# Mutational analysis of an antibody Fv against the At1g11410 bulb-type lectin domain

The surface covered by the antibody Fv was a patch of short strands and adjoining loops on the bulb-type lectin domain of At1g11410, a G-type lectin S-receptor-like serine/threonine-protein kinase from Arabidopsis thaliana. All structures and effects on binding were computed predictions, and none was measured.

Target sequence: DNTILRSQSLKDGDVIYSEGKRFAFGFFSLGNSKLRYVGIWYAQVSEQTIVWVANRDHPINDTSGLIKFSTRGNLCVYASGNGTEPIWSTDVIDMIQEPALVAKLSDLGNLVLLDPVTGKSFWESF

Starting Fv: VH: EVQLVQSGAEVKKPGESLKISCKGSGYTFTNYHIGWVRQMPGKGLEWMGYISPKNGNTRYSEKFKVQVTISADKSISTAYLQWSSLKASDTAMYYCARLEKKNYEYLYFDVWGQGTLVTVSS VL: DIVMTQTPLSLSVTPGQPASISCRSSQSLLYGGIFQHLHWYLQKPGQSPQLLIYEVSKRASGVPDRFSGSGSGTDFTLKISRVEAEDVGVYYCMQDLKSPLTFGQGTKVEIK

Predicted complex (target, then binder):
């Protein structure tokens, strides 16, 4: 599935794929490191090929991380499922009244926050 | 010290235009929204809307959406509330207030301006 | 719109005695199982409102510990353990779960 709904969360190990399965979104480690990042990688090659990283400056040191929408409608990365302050956020949406807001991974390797009814984009990863 | 300083009291006639200001200091202006709250004489508080000075995006209470314009000039750390044509029913105290949003879960007014009294009478 | 209903609307208290203010919302203010979208403000006579309690129970900077907030879902309470003269004013609850942001009608606290 290429879409994250407002009611969903992604734990470490959950992966979202673009429709053509060329790109993936989720948690990963660089090389042999135990540090966890959230981002987008090219899914159809064996060599690790990272396209975008959300929490570049704040890696997570275990597998407790969580990706979910905040009350304000931003997609956020939390260091643990019990945390209330995100380590990374899209930081562009500031009210929750957008009724069907989703995050969608495109076949161009772009993560987009959008209103699926109107197609209006609020944030893009690249 | 974080402060919001509003422009002075106004006495106007119906049909006139008005723009009141709210200047922030002591913090990074673009990191917080600025909201406007109306208090009619002897009444409670009513949220009118807010603006993100970072990108200019606004959100209005539907009640006020066509009655006022909220804007900001981030180069001088100032937000504005503006009427194109005042009515006697616009007589009220108007507060600006800073909206805390750092954790992305909550939106509450942590610092308030001193208020601007607007009196509209013929 | 989420309607916020405060009781009582007016409260006359002997100095040193406790006071309690109720705020009820027309729908639950809980988001994500743990975030409760309820805040309290105090407007002292002739002054601007000031933040008193945020996130149900957290005291704003400089707020004495005689103020406490509690509650969950749709029912919330602000308590003052010992009312002092400086506590007079109008207390408002506010929700920030949904637009428009809405306040209760206010509770006026006076010293008798």
């Amino acid at each position: 599935d290429n879409t994250i709904l407002r009611s969903q969360s992604l734990k470490d190990g959950d992966v979202i794929y673009s429709e053509g399965k060329r790109f993936a979104f989720g948690f990963f480690s660089l090389g042999n490191s135990k540090l966890r990042y959230v981002g987008i990688w090219y899914a159809q090659v064996s060599e690790q090929t990272i396209v975008w990283v959300a929490n570049r400056d704040h890696p997570i040191n275990d597998t407790s991380g969580l990706i979910k929408f905040s009350t304000r409608g931003n997609l956020c990365v939390y260091a643990s499922g019990n945390g209330t302050e995100p380590i990374w956020s899209t930081d562009v949406i500031d009210m929750i009244q957008e009724p069907a807001l989703v995050a969608k991974l495109s076949d161009l390797g772009n993560l987009v926050l959008l209103d699926p009814v109107t197609g209006k984009s609020f944030w893009e990863s690249f | 010290e974080v402060q919001l300083v509003q422009s002075g009291a106004e006495v106007k006639k119906p049909g006139e235009s008005l723009k009141i200001s709210c200047k922030g200091s002591g913090y990074t202006f673009t990191n917080y929204h600025i909201g406007w709250v109306r208090q009619m004489p002897g009444k409670g508080l009513e949220w009118m809307g807010y603006i993100s000075p970072k990108n200019g995006n606004t959100r209005y209470s539907e009640k006020f959406k066509v009655q006022v314009t909220i804007s900001a000039d981030k180069s001088i750390s100032t937000a504005y509330l503006q009427w194109s044509s005042l009515k006697a029913s616009d007589t009220a105290m108007y507060y600006c207030a800073r909206l805390e949003k750092k954790n992305y879960e909550y939106l509450y007014f942590d610092v308030w301006g001193q208020g601007t009294l607007v009196t509209v009478s013929s | 719109d989420i309607v916020m209903t405060q009781t009582p609307l007016s409260l006359s208290v002997t100095p040193g005695q406790p006071a309690s203010i109720s705020c009820r919302s027309s729908q639950s203010l809980l988001y994500g199982g743990i975030f409760q979208h309820l805040h309290w403000y105090l407007q002292k006579p002739g002054q601007s409102p000031q933040l008193l309690i945020y996130e149900v129970s957290k005291r704003a900077s400089g707020v004495p510990d005689r103020f406490s907030g509690s509650g969950s879902g749709t029912d919330f309470t602000l308590k003052i353990s010992r009312v002092e003269a400086e506590d007079v004013g109008v207390y408002y609850c506010m929700q920030d779960l949904k637009s428009p942001l809405t306040f209760g009608q206010g509770t006026k606290v006076e010293i008798k």

Binder residues carry the prefix H: (heavy chain) or L: (light chain) and are numbered sequentially along each chain. Target residues have no prefix. In the starting model, CDR-H3 lay along S70, T71 and R72 and reached D91. CDR-H1 and CDR-H2 covered D94 and M95, while the light chain touched S70 to R72, T84 and Q97. Each candidate was made from, and compared with, the best design so far, termed the template.

(1) H:K101E reversed the charge of a CDR-H3 lysine that formed a salt bridge with D91. Predicted binding was greatly improved, and the candidate became the template. The glutamate only grazed R72 and I93, but nearby H:N103 gained a hydrogen bond to the T84 backbone and contacts with T84 and P86. An acid may have suited the neighbourhood of R72 better than a lysine, letting the loop settle more favorably.

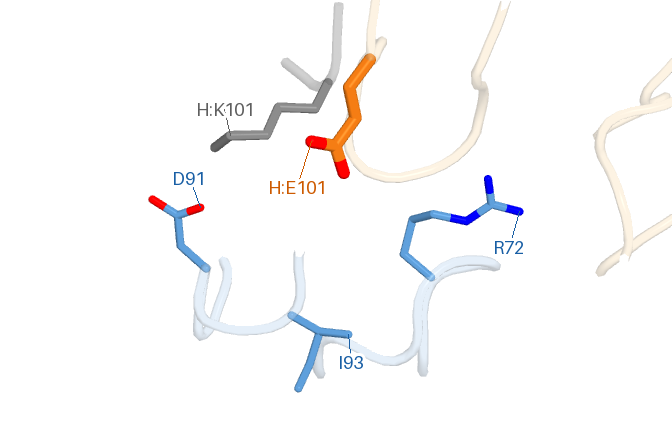
H:K101E near R72, D91 and I93, with the old side chain in gray, the new one in orange and target residues in blue. Only one of the repeated predictions is pictured each time, with dashes for its possible hydrogen bonds; the text counts only contacts that most of the models share.

(2) H:Y104F removed the hydroxyl from a CDR-H3 tyrosine that hydrogen-bonded to D91, lay against C76, P86, S89 and D91, and held S70 and R72 through its backbone. Predicted binding was essentially unchanged, and the template was retained. Phenylalanine preserved the packing and backbone bonds and also touched N74, suggesting that the hydrogen bond to D91 was dispensable.

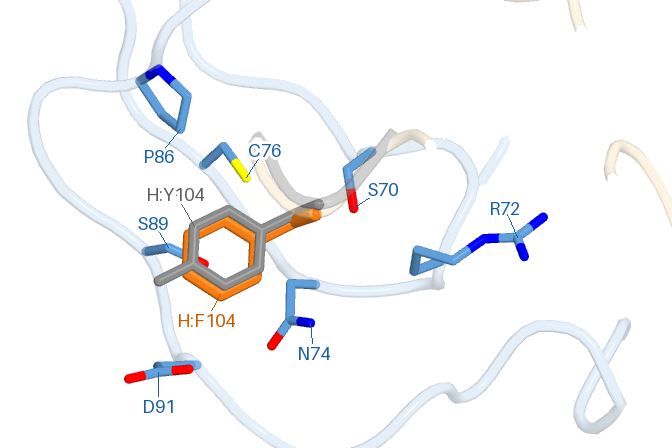
H:Y104F with S70, R72, N74, C76, P86, S89 and D91.

(3) In CDR-H2, H:N55K replaced an asparagine that hydrogen-bonded to D94. The candidate ranked about level with the template and was set aside. The lysine formed a salt bridge with D91, bonded to its backbone and rested against I93. These gains may simply have offset the contacts with D94 lost here and at H:H33.

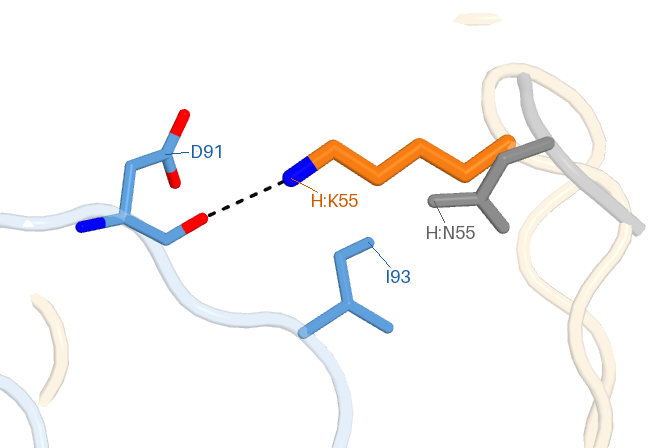
H:N55K beside D91 and I93, with the previous binder superimposed on the new pose.

(4) H:Y104D put a short acid in place of the ring that spanned C76, P86, S89 and D91. No appreciable change in binding was predicted, and the tyrosine stayed. The aspartate kept the backbone bonds, hydrogen-bonded to N74 and S89 and formed a salt bridge with R72, but it sat close to the like charge of D91. In this template, the polar gains plausibly balanced that repulsion and the loss of the ring.

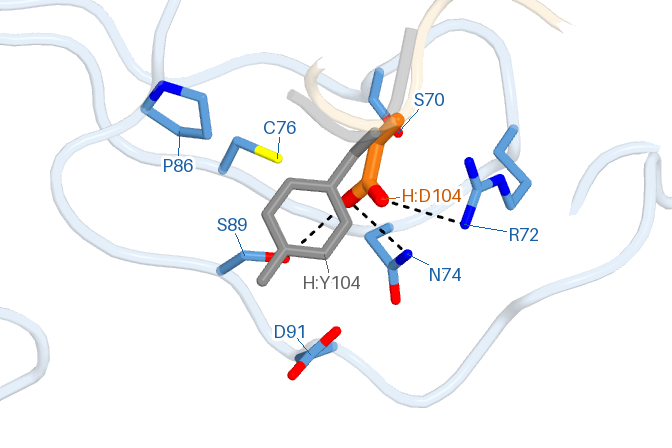
H:Y104D among S70, R72, N74, C76, P86, S89 and D91.

(5) H:L107K introduced a positive charge at a CDR-H3 leucine that lay against R72. The mutation was predicted to impair binding severely and was discarded. The complex could not be modelled reliably, so no new contacts could be assigned. Repulsion between the lysine and R72 was a likely cause.

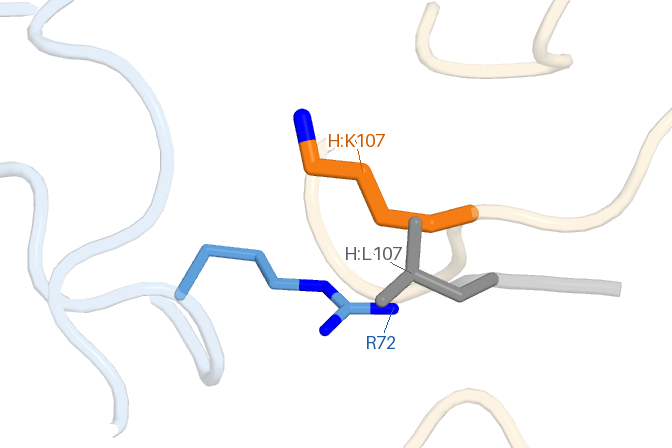
H:L107K and target residue R72.

(6) H:Y104N substituted a neutral amide for the tyrosine contacting C76, P86, S89 and D91. Predicted binding stayed about the same, as did the choice of template. The asparagine hydrogen-bonded to N74 and S89, touched C76 and retained the backbone bonds to S70 and R72. Those backbone bonds appeared to matter more at this stage than the aromatic ring.

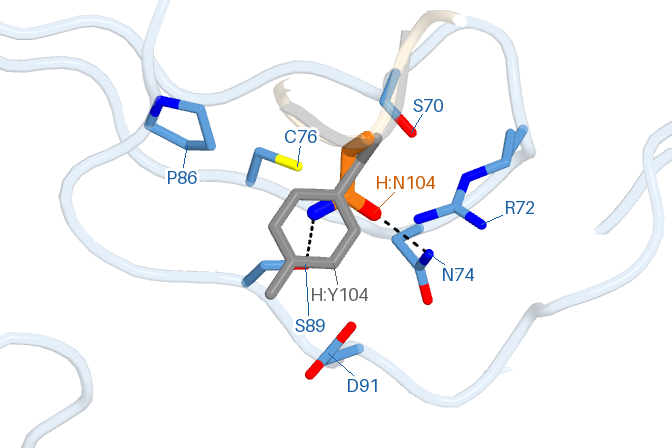
H:Y104N surrounded by S70, R72, N74, C76, P86, S89 and D91.

(7) L:Y31S shortened a CDR-L1 tyrosine that covered F69, S70 and T71 and hydrogen-bonded to the backbones of the first two. The candidate was expected to be a weaker binder and was not kept. Serine made only a hydrogen bond to T71, probably because it lacked the reach and surface area to cover this stretch of the target.

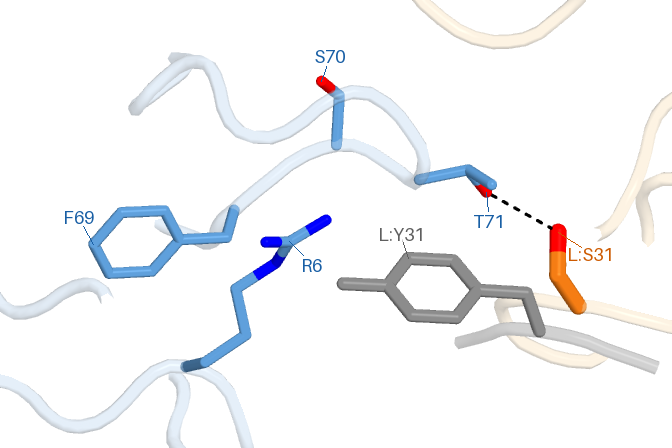
L:Y31S with R6, F69, S70 and T71.

(8) H:I51M exchanged one hydrophobic side chain for another at a CDR-H2 position in marginal contact with M95. Predicted binding was effectively unaltered, and the template stood. Methionine was equally peripheral to M95. Some contacts changed elsewhere, but this side chain seemed to contribute little to the interface.

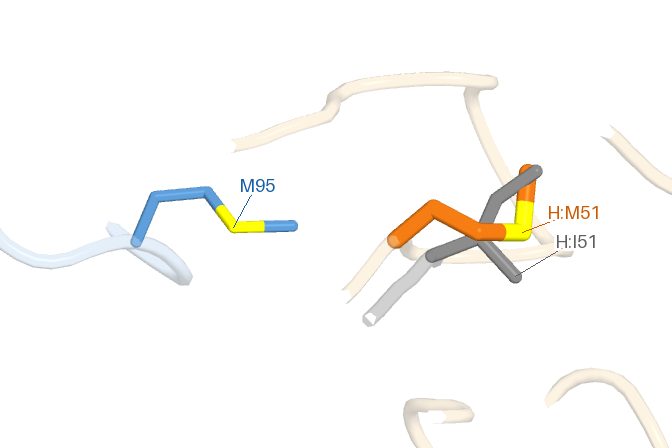
H:I51M near M95.

(9) L:F35T placed a small polar residue where a CDR-L1 phenylalanine rested on T84. This candidate ranked lower and was dropped. Threonine still touched T84, but H:H33, H:S52 and H:N55 lost hydrogen bonds to D94. The local contact did not explain the result, although the ring may have helped to orient the Fv on the target.

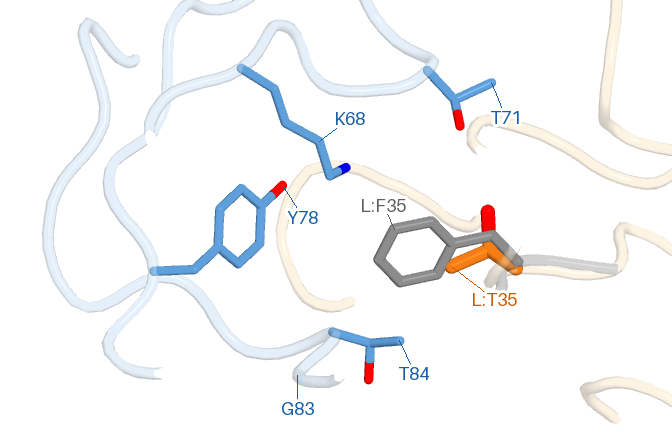
L:F35T with K68, T71, Y78, G83 and T84.

(10) H:E100L removed the charge from a CDR-H3 position that had no persistent contact with the target. Predicted binding was improved, and the mutation joined H:K101E in the template. The leucine made no stable contact either. Elsewhere, H:E101 packed against R72, and H:Y50 and H:R59 gained hydrogen bonds to D94 as H:H33 lost its own. The benefit was presumably indirect, perhaps arising from the conformation or charge of the loop.

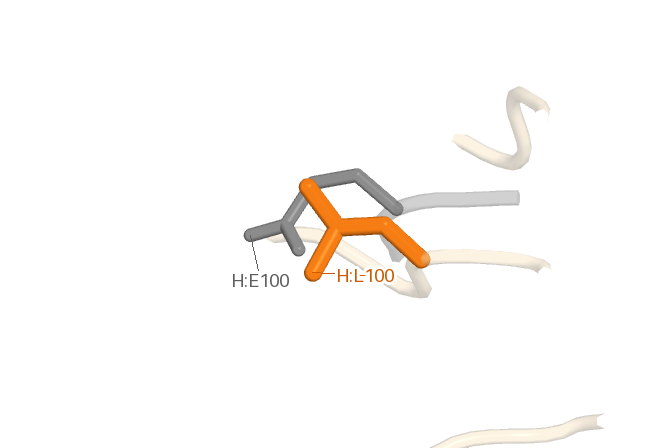
H:E100L, with no target residue near enough to be shown.

(11) In CDR-L3, L:D96Y replaced an aspartate whose backbone hydrogen-bonded to R72. Predicted binding was reduced, so the aspartate was retained. Tyrosine made the same backbone bond, and the direct contacts therefore gave no clear explanation. The aspartate had formed a salt bridge with R72 in the starting model, so its charge may still have been useful. Crowding was also possible, as H:E101 lost its packing against R72.

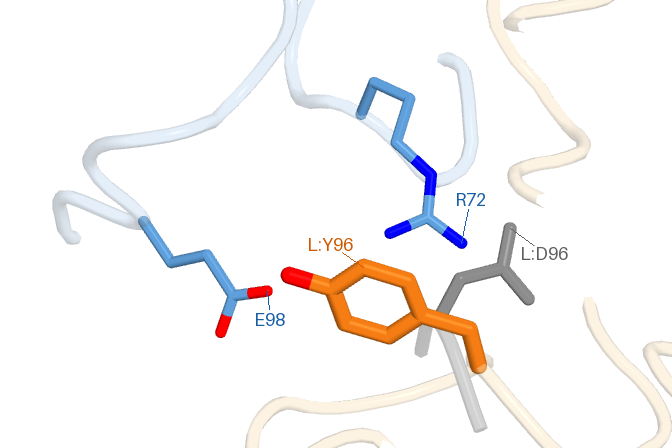
L:D96Y with R72 and E98.

(12) H:Y104G deleted the side chain that contacted N74, C76, P86, S89 and D91 in the current template. The candidate ranked far lower and was rejected. The Fv shifted on the target, the backbone bonds to S70 and R72 disappeared, and glycine only brushed S70, T71, R72 and M95. Phenylalanine, aspartate and asparagine had all preserved those bonds, which suggested that a side chain was needed to hold this part of the loop in place.

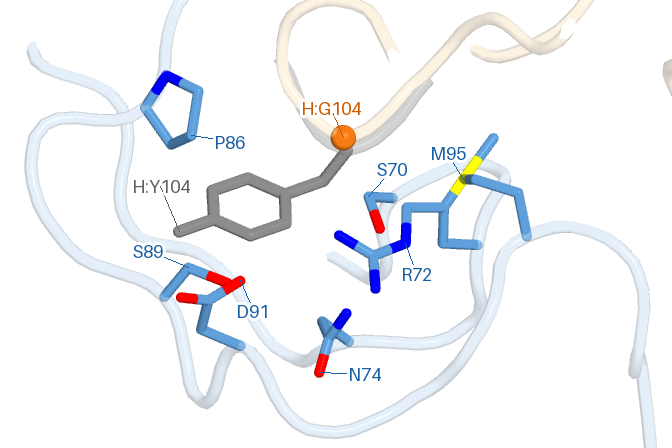
H:Y104G with S70, R72, N74, P86, S89, D91 and M95.

(13) H:L107D placed an acid at the leucine that packed against R72. The candidate was expected to be a stronger binder and became the template. The aspartate formed a salt bridge with R72 and touched I96, and the pose shifted, bringing H:H33 and H:Y50 against M95. Together with the opposite result for lysine, this pointed to charge complementarity with R72.

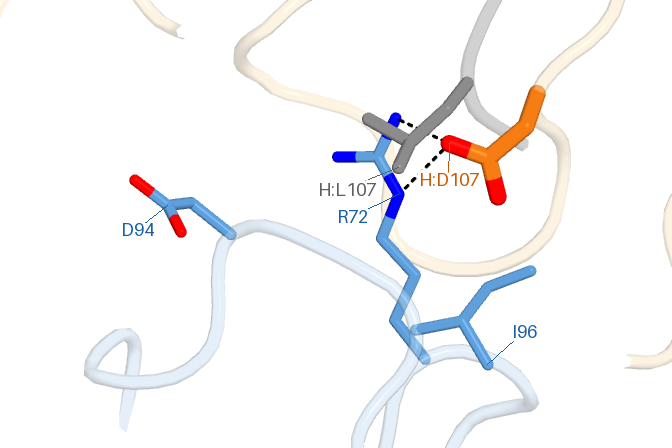
H:L107D beside R72, D94 and I96.

(14) H:Y104D was introduced into the new template, where the tyrosine lay on P86 and S89, hydrogen-bonded to D91 and made backbone bonds to S70, T71 and R72. Predicted binding was sharply reduced, and the mutation was not carried forward. The aspartate again bonded to N74 and S89 and lay near D91, but it lacked the salt bridge with R72 seen in candidate 4. H:L100 and H:E101 also lost their backbone bonds to R72. With H:D107 already paired to that arginine, another acid may have incurred the repulsion from D91 without the earlier compensation.

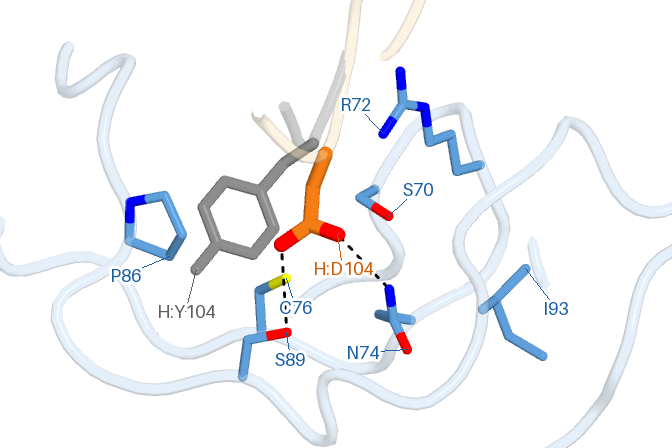
H:Y104D with S70, R72, N74, C76, P86, S89 and I93.

The best design overall was candidate 13, which carried H:E100L, H:K101E and H:L107D. It ranked far higher than the starting Fv, and its interface was predicted with confidence.

Final Fv: VH: EVQLVQSGAEVKKPGESLKISCKGSGYTFTNYHIGWVRQMPGKGLEWMGYISPKNGNTRYSEKFKVQVTISADKSISTAYLQWSSLKASDTAMYYCARLLEKNYEYDYFDVWGQGTLVTVSS VL: DIVMTQTPLSLSVTPGQPASISCRSSQSLLYGGIFQHLHWYLQKPGQSPQLLIYEVSKRASGVPDRFSGSGSGTDFTLKISRVEAEDVGVYYCMQDLKSPLTFGQGTKVEIK

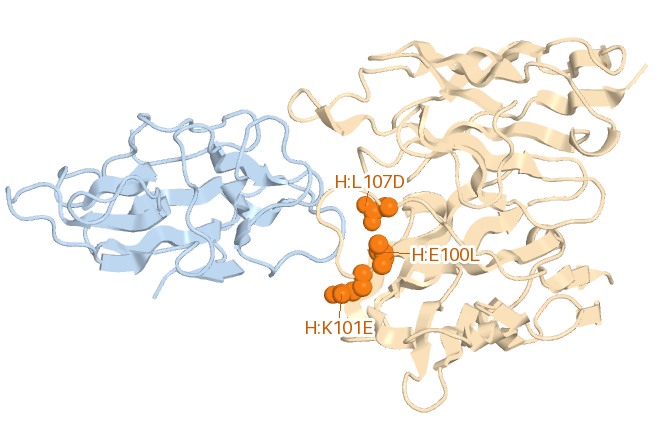
The whole final complex, with the target in pale blue, the binder in pale orange and the side chains that differ from the start as orange spheres.

Taken together, the predictions favored a binder organized around S70, T71 and R72. In the final model, the backbones of H:L100, H:E101, H:N103, H:Y104 and H:Y106 all hydrogen-bonded to R72, and H:D107 paired with its charge. H:E105 and L:H37 bonded to T71, while CDR-H1 and CDR-H2 covered D94 to I96, although most of these supporting positions were not varied.

The preferred side chains were acids at H:101 and H:107, leucine over glutamate at H:100, aspartate over tyrosine at L:96, and aromatic rings over small polar groups at L:31 and L:35. H:104 appeared to need a side chain that maintained its backbone bonds, with tyrosine serving in every template. The predictions argued against lysine near R72, glycine at H:104, and aspartate at H:104 once H:L100 and H:D107 were present. Negative charge was thus favored only at particular positions, probably because R72 lay close to the target's own acids, D91 and D94.